A helical minibinder against a bacterial stress-response A/B barrel protein

A lysine stands at the end of a helix in this bacterial stress-response A/B barrel domain-containing protein, its long, charged side chain bordering a patch of valines and leucines. A 78-residue minibinder was modelled against that surface. All structures and binding effects described here were computed, not measured.

Target sequence: MASPLWQGADMLHHVVLLRFTAATTPSDIAEISQRFAALPARIAGIQSFAGGPDCSPEGLQQGFTHGWLLSFADAAARDGYLHHPAHLDFVSFLKPFVDDVLVSDFHAS

Starting binder: MSPLEFMRIYNRELSRVRSREDRRRLKRLARRLAERIEGEEGERQRREFERIFSRSEPTLADAEEFRGSVIYDFLKKI

Predicted starting complex, target first:
């Protein structure tokens, strides 16, 4: 059996920033955060998960108060996550609370 | 102007709706947004626009429902 070729920092990172509607409460955001954090146990391929409220002092958040960072081995794993029923169920729950979203994917260098 | 930028303009104008004429103006903006989204997502949003804004006089609830329909297409990417 050939040894795997180790490329190190070839992980795919998936950044999500959310801006919530004015009617969204802290209690709503807590439930959103809990449901999002539950996805790694239900969806194979999420290798790491972190998220929380913005704490940048620079004032450049443009209303995006919360962020999450997920990692995947590759694009196929990320695509499997995006199409997974549990993810789509979460998105349907999330929909009424969000007025903007920013997503950025990149490979670590 | 990208479809996402157009949607962001929609959200801003929705937050400013106060009158019947504001709701009518917002409906016209929603139609333009739906026409500028390409592909399968655009086809879905044009169908949703017609379903949601089916009455001659748009309501605030219609406008909020259309917001949800459009943002869902972007939220599927999170």
């Amino acid at each position: 059996m050939a040894s795997p070729l180790w490329q190190g920092a070839d992980m795919l990172h998936h950044v999500v920033l959310l801006r919530f509607t004015a009617a969204t409460t802290p209690s709503d955001i807590a439930e959103i955060s809990q449901r999002f954090a539950a996805l790694p146990a239900r969806i194979a391929g999420i290798q790491s998960f972190a998220g929380g409220p913005d704490c940048s002092p620079e004032g450049l958040q443009q209303g995006f108060t919360h962020g999450w960072l997920l990692s995947f081995a590759d694009a196929a794993a990320r695509d499997g996550y995006l199409h997974h029923p549990a993810h789509l169920d979460f998105v349907s729950f999330l929909k009424p609370f969000v007025d903007d979203v920013l997503v950025s994917d990149f490979h670590a260098s | 102007m990208s479809p996402l930028e157009f949607m962001r303009i929609y959200n801003r104008e929705l937050s400013r709706v106060r009158s019947r004429e504001d709701r009518r103006r917002l409906k016209r903006l929603a139609r333009r947004l739906a026409e500028r989204i390409e592909g399968e997502e655009g086809e879905r949003q044009r169908r949703e626009f017609e379903r949601i804004f089916s009455r001659s006089e748009p309501t605030l609830a219609d406008a909020e429902e259309f917001r949800g329909s459009v943002i869902y297409d972007f939220l599927k990417k999170i």

The binder's fourth helix lay beside that lysine, K95, and its first helix reached the target's D99 and D100. Each round applied one or more swaps to the incumbent, the best design so far.

Round 1 swapped K to P at position 76, and predicted affinity fell sharply. The lysine, late in the fourth helix, had rested against the target's L88. Proline lacks an amide hydrogen and probably distorted the helix; the variant could not be placed reliably.

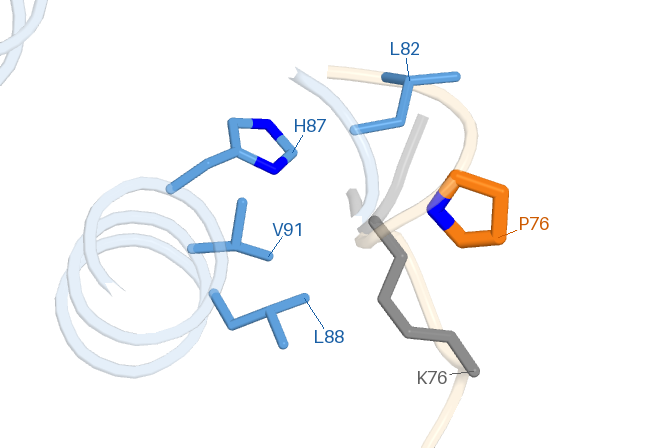
K to P at position 76 near target L82, H87, L88 and V91, with the old side chain gray, the new one orange and the target blue. In every panel, a dashed line is a polar contact in that particular model; the description keeps to bonds found in a majority of the models.

With G to A at position 68 in round 2, the modelled interface improved. Glycine had only grazed the target's K95, whereas alanine packed against it. The added methyl group may also have steadied the fourth helix. This design became the incumbent.

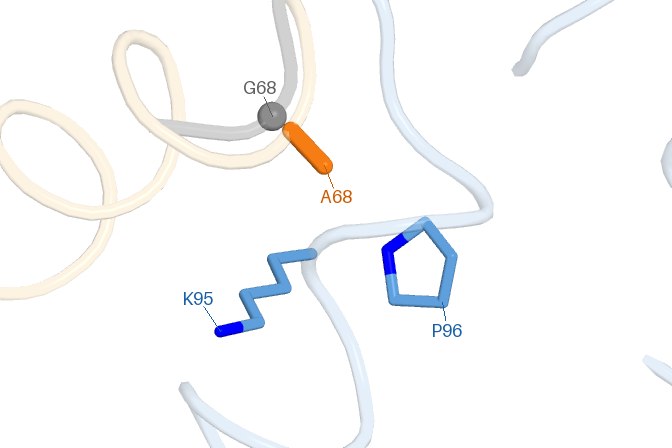
G to A at position 68, with target K95 and P96.

Round 3, I to V at position 37, was expected to enhance affinity and was carried forward. Neither side chain at this loop position touched the target consistently, so the contacts leave the gain unexplained.

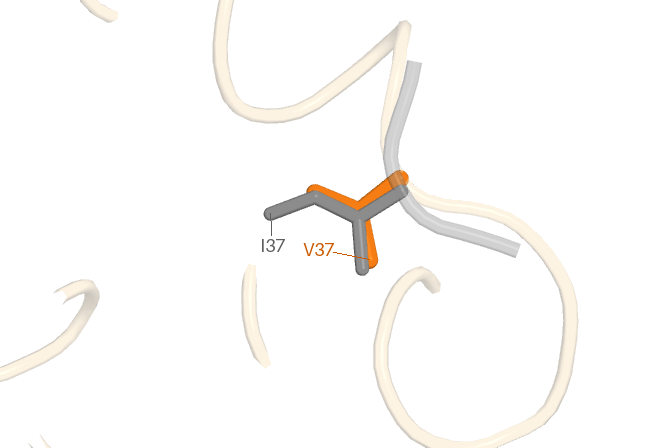
I to V at position 37, with no target residue close enough to draw.

Predicted affinity held level in round 4, P to L at position 3. Neither residue engaged the target from this early point in the first helix, although the binder's M7 gained packing on target D100. The incumbent stayed.

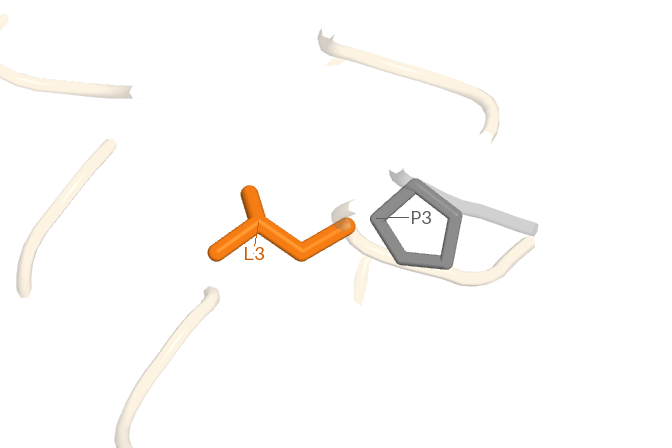
P to L at position 3, with no target residue within drawing range.

Round 5 tried I to P at position 71, and the modelled interface deteriorated severely. Isoleucine had reached from the fourth helix across the target's K95, V98, D99 and D100. Proline likely removed that cover and bent the helix too, leaving no dependable binding arrangement.

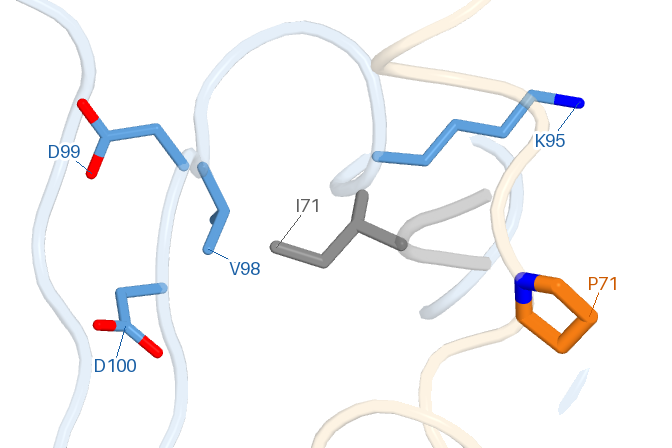
I to P at position 71, laid onto the earlier pose, with target K95, V98, D99 and D100.

After L to V at position 75 in round 6, predicted affinity was far lower. Leucine, on the same helical face, had nestled among the target's L94, K95, V98 and V101. Valine is hydrophobic too, but shorter and less comfortable in a helix, which may be why its complex was uncertain.

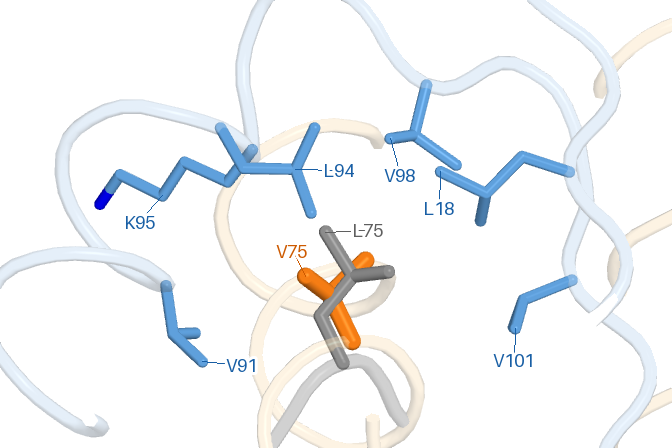
L to V at position 75, with target L18, V91, L94, K95, V98 and V101.

Round 7, M to L at position 7, left predicted affinity essentially unchanged and was not kept. The first-helix methionine had only brushed the target's D99 and D100, so little seemed lost when leucine made no lasting contact.

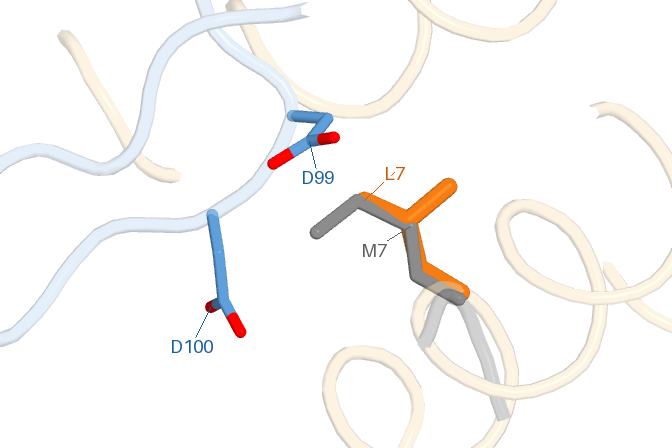
M to L at position 7, with target D99 and D100.

In round 8, I to H at position 78 was expected to reduce affinity greatly. This terminal isoleucine had packed on the target's V16 while its backbone hydrogen-bonded to H14 and Y81. Histidine kept only the H14 bond and leaned on V103 instead. Elsewhere contacts shifted, and the binder's R67 lost its bond to the backbone of target P96. A polar ring apparently suited this greasy recess poorly.

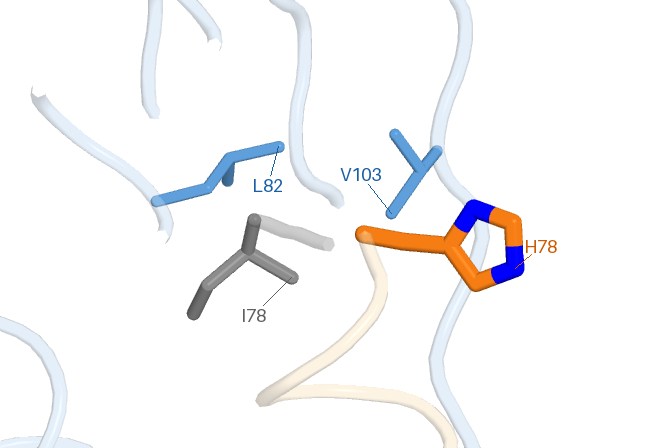
I to H at position 78, the old binder laid onto the new pose, with target L82 and V103.

Predicted affinity fell in round 9, with L to F at position 4. Leucine had skimmed the target's D100 and V101 from the first helix, and phenylalanine made no persistent contact. The larger ring may have fitted badly, though so light a contact explains little.

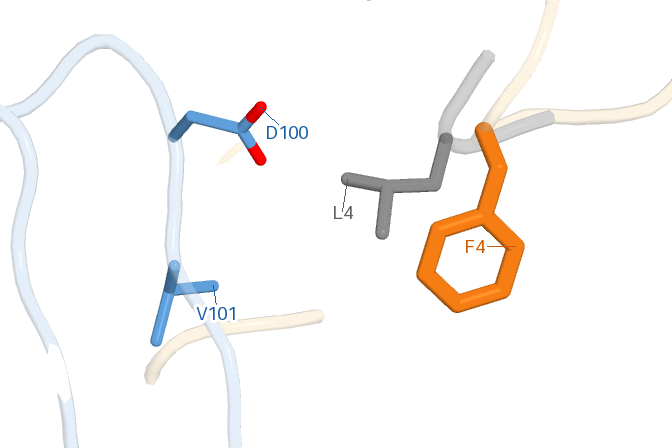
L to F at position 4, with target D100 and V101.

Round 10 combined I to A at position 9, R to E at 12 and L to E at 60, and the modelled interface deteriorated drastically. None of these residues, in the first and fourth helices, had held the target, yet the variant could not be positioned with confidence. Altered folding or added negative charge might have been responsible.

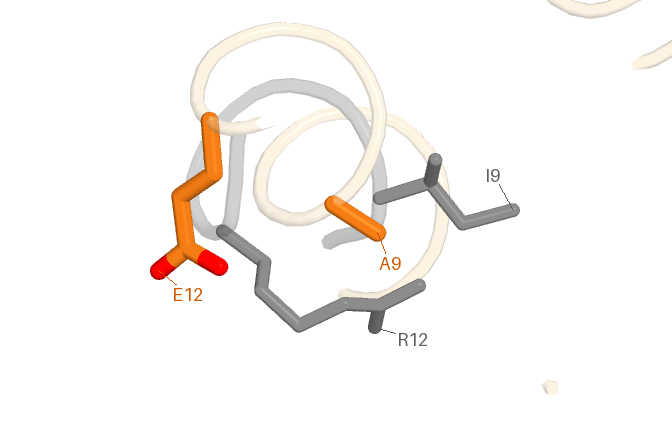
I to A at position 9 and R to E at 12, with no target residue near enough to show.

Round 11 brought L to Q at position 4, I to Q at 71 and F to N at 74, and predicted affinity fell steeply. The binder's I71 had packed broadly, while its L4 and F74 lay lightly against target V101. Making all three polar plausibly stripped away hydrophobic support. No trustworthy complex emerged, and no single swap could be blamed.

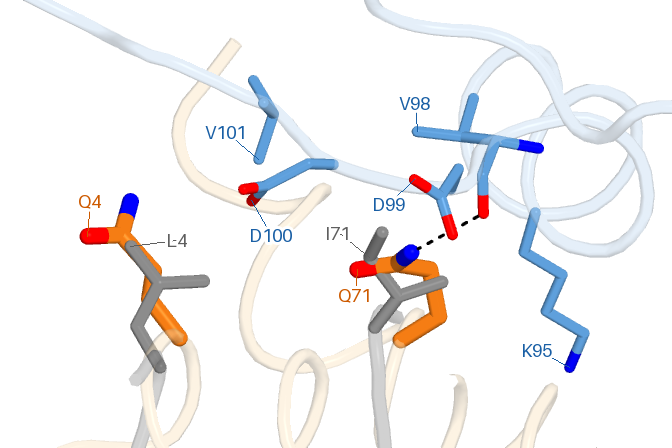
I to Q at position 71 and L to Q at 4, with target K95, V98, D99, D100 and V101.

With R to V at position 67 in round 12, predicted affinity was much lower. The fourth-helix arginine had hydrogen-bonded to the backbone of target P96 and lain against D99. Valine has neither the reach nor the side-chain donors for this, a likely reason its placement was doubtful.

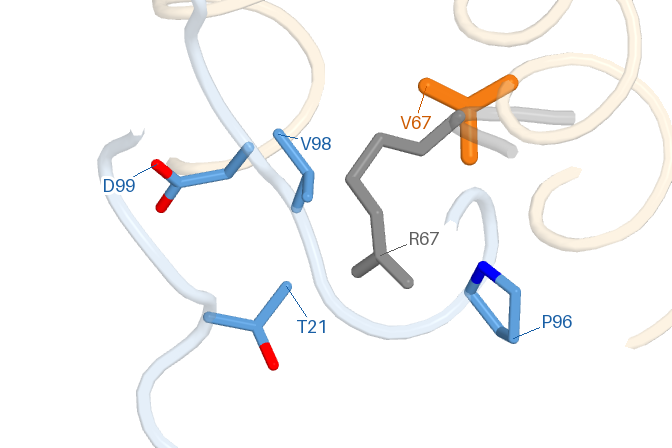
R to V at position 67, with target T21, P96, V98 and D99.

Round 13 joined A to G at position 68, S to D at 69 and K to E at 76, and was expected to reduce affinity heavily. Along the fourth helix, A68 had met target K95, K76 had met L88, and S69 had no regular partner. The binding mode became unclear. Since the starting design had tolerated glycine, the new acids probably contributed.

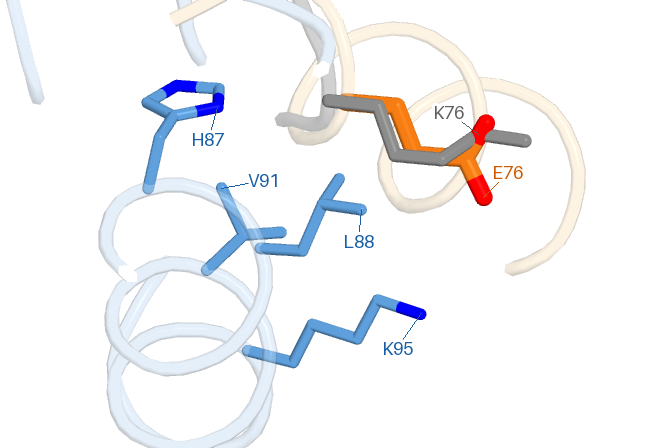
K to E at position 76, with target H87, L88, V91 and K95.

The swap in round 14 was L to E at position 75, and the modelled interface deteriorated badly. Glutamate would bring a charge into the hollow lined by target L94, V98 and V101, and no convincing complex formed. Together with the valine result, this suggested that both length and hydrophobicity mattered.

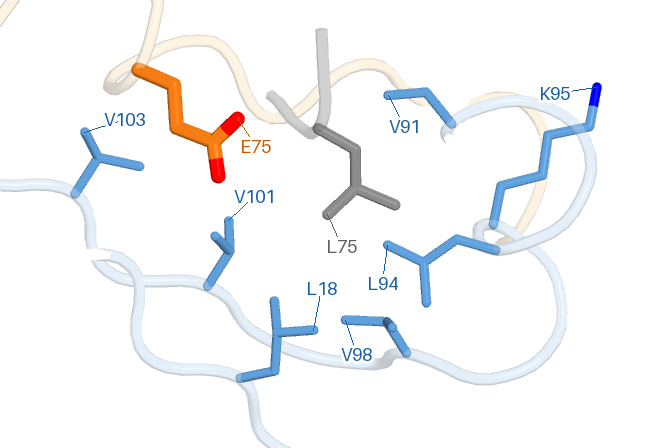
L to E at position 75, laid onto the earlier pose, with target L18, V91, L94, K95, V98, V101 and V103.

Round 15 made I to W at position 71, Y to E at 72 and L to A at 75, and predicted affinity fell a long way. The tyrosine had covered the target's V91, S92 and K95, beside the patches held by the other two. Adding bulk, adding charge and shortening a side chain all at once remade the helix's contact face, leaving the fit unresolved and the individual effects inseparable.

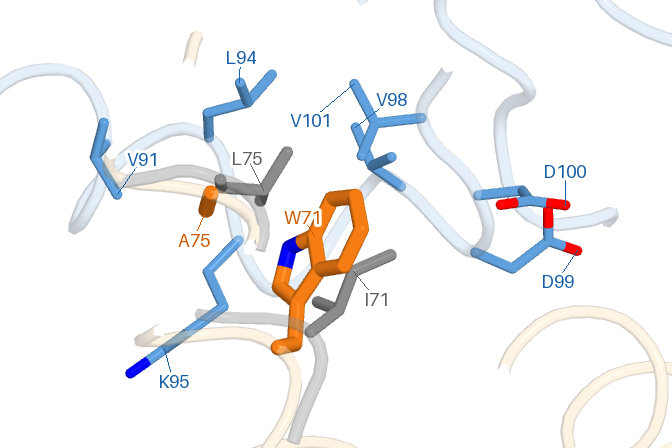
I to W at position 71 and L to A at 75, with target V91, L94, K95 and V98 through V101.

In round 16, with Q to M at position 45, S to D at 56 and A to Q at 68, predicted affinity rose. Positions 45, in the third helix, and 56, in a loop, stayed clear of the target. Glutamine 68 extended alanine's contact with target K95 to P96. The binder's R67 gained bonds to the backbone of K95 and V98, while its I71 lost packing on K95 and D100. Glutamine's reach may have helped, but it was not tested alone. All three swaps entered the incumbent.

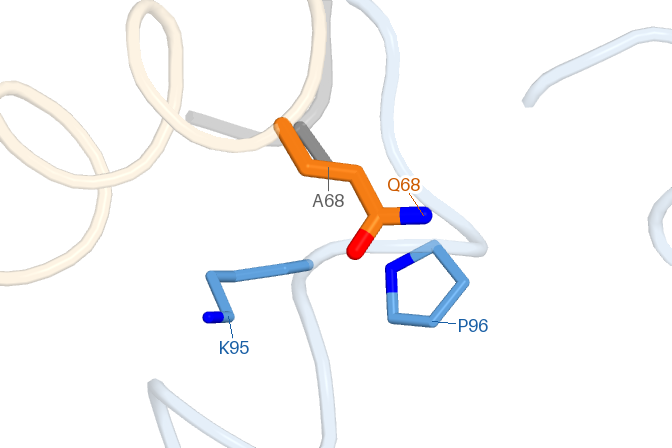
A to Q at position 68, with target K95 and P96.

Round 17 grouped I to A at position 9, L to E at 60 and D to E at 73, and the modelled interface improved, giving a new incumbent. None of these helical positions held the target before or after, so the cause was unclear. The binder's I78 gained packing on target V91, and its R8 lost packing on D100. Two of these swaps had appeared in round 10, casting suspicion on R to E at position 12, although the surrounding sequence differed.

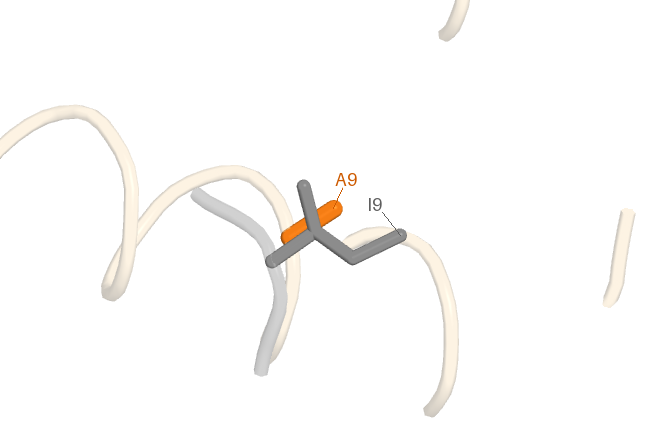
I to A at position 9, with no target residue close enough to appear.

After Q to N at position 68 in round 18, predicted affinity was lower. Asparagine, the same amide on a shorter stalk, kept target K95 but lost P96. The binder's R67 also lost its bond to the P96 backbone, and other contacts shifted nearby. Glutamine's extra length apparently suited this edge better.

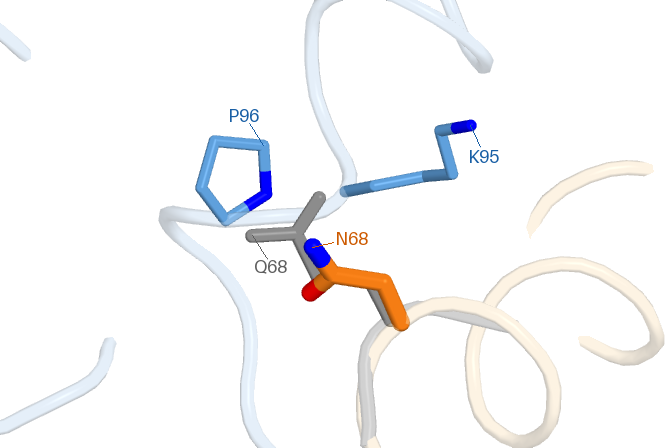
Q to N at position 68, with target K95 and P96.

The best design was that of round 17, carrying A9, V37, M45, D56, E60, Q68 and E73. Its modelled interface was confident, and its predicted affinity was far higher than the starting binder's.

Final binder: MSPLEFMRAYNRELSRVRSREDRRRLKRLARRLAERVEGEEGERMRREFERIFSRDEPTEADAEEFRQSVIYEFLKKI

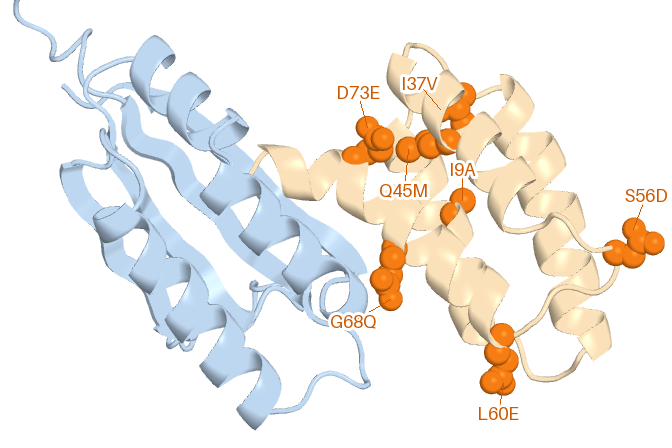
The final complex, target pale blue and binder pale orange, with side chains that differ from the start as orange spheres.

Against this target, the predictions favor an unbroken helix presenting aliphatic side chains: isoleucine at binder position 71 over target V98 to D100, leucine at 75 among V91, L94, K95 and V98, and a terminal isoleucine at 78 against V16, with its backbone bonded to H14 and Y81. At the rim they favor arginine at 67, bonding to the target backbone, and glutamine at 68, spanning K95 and P96. The binder's Y72 on target V91, S92 and K95, its R8 salt bridge to D100 and its N11 bond to the D99 backbone completed the model, though none was tested alone. The predictions argue against proline at 71 or 76, a shorter or charged residue at 75, histidine at 78, phenylalanine at 4, and shortening the side chains at 67 and 68.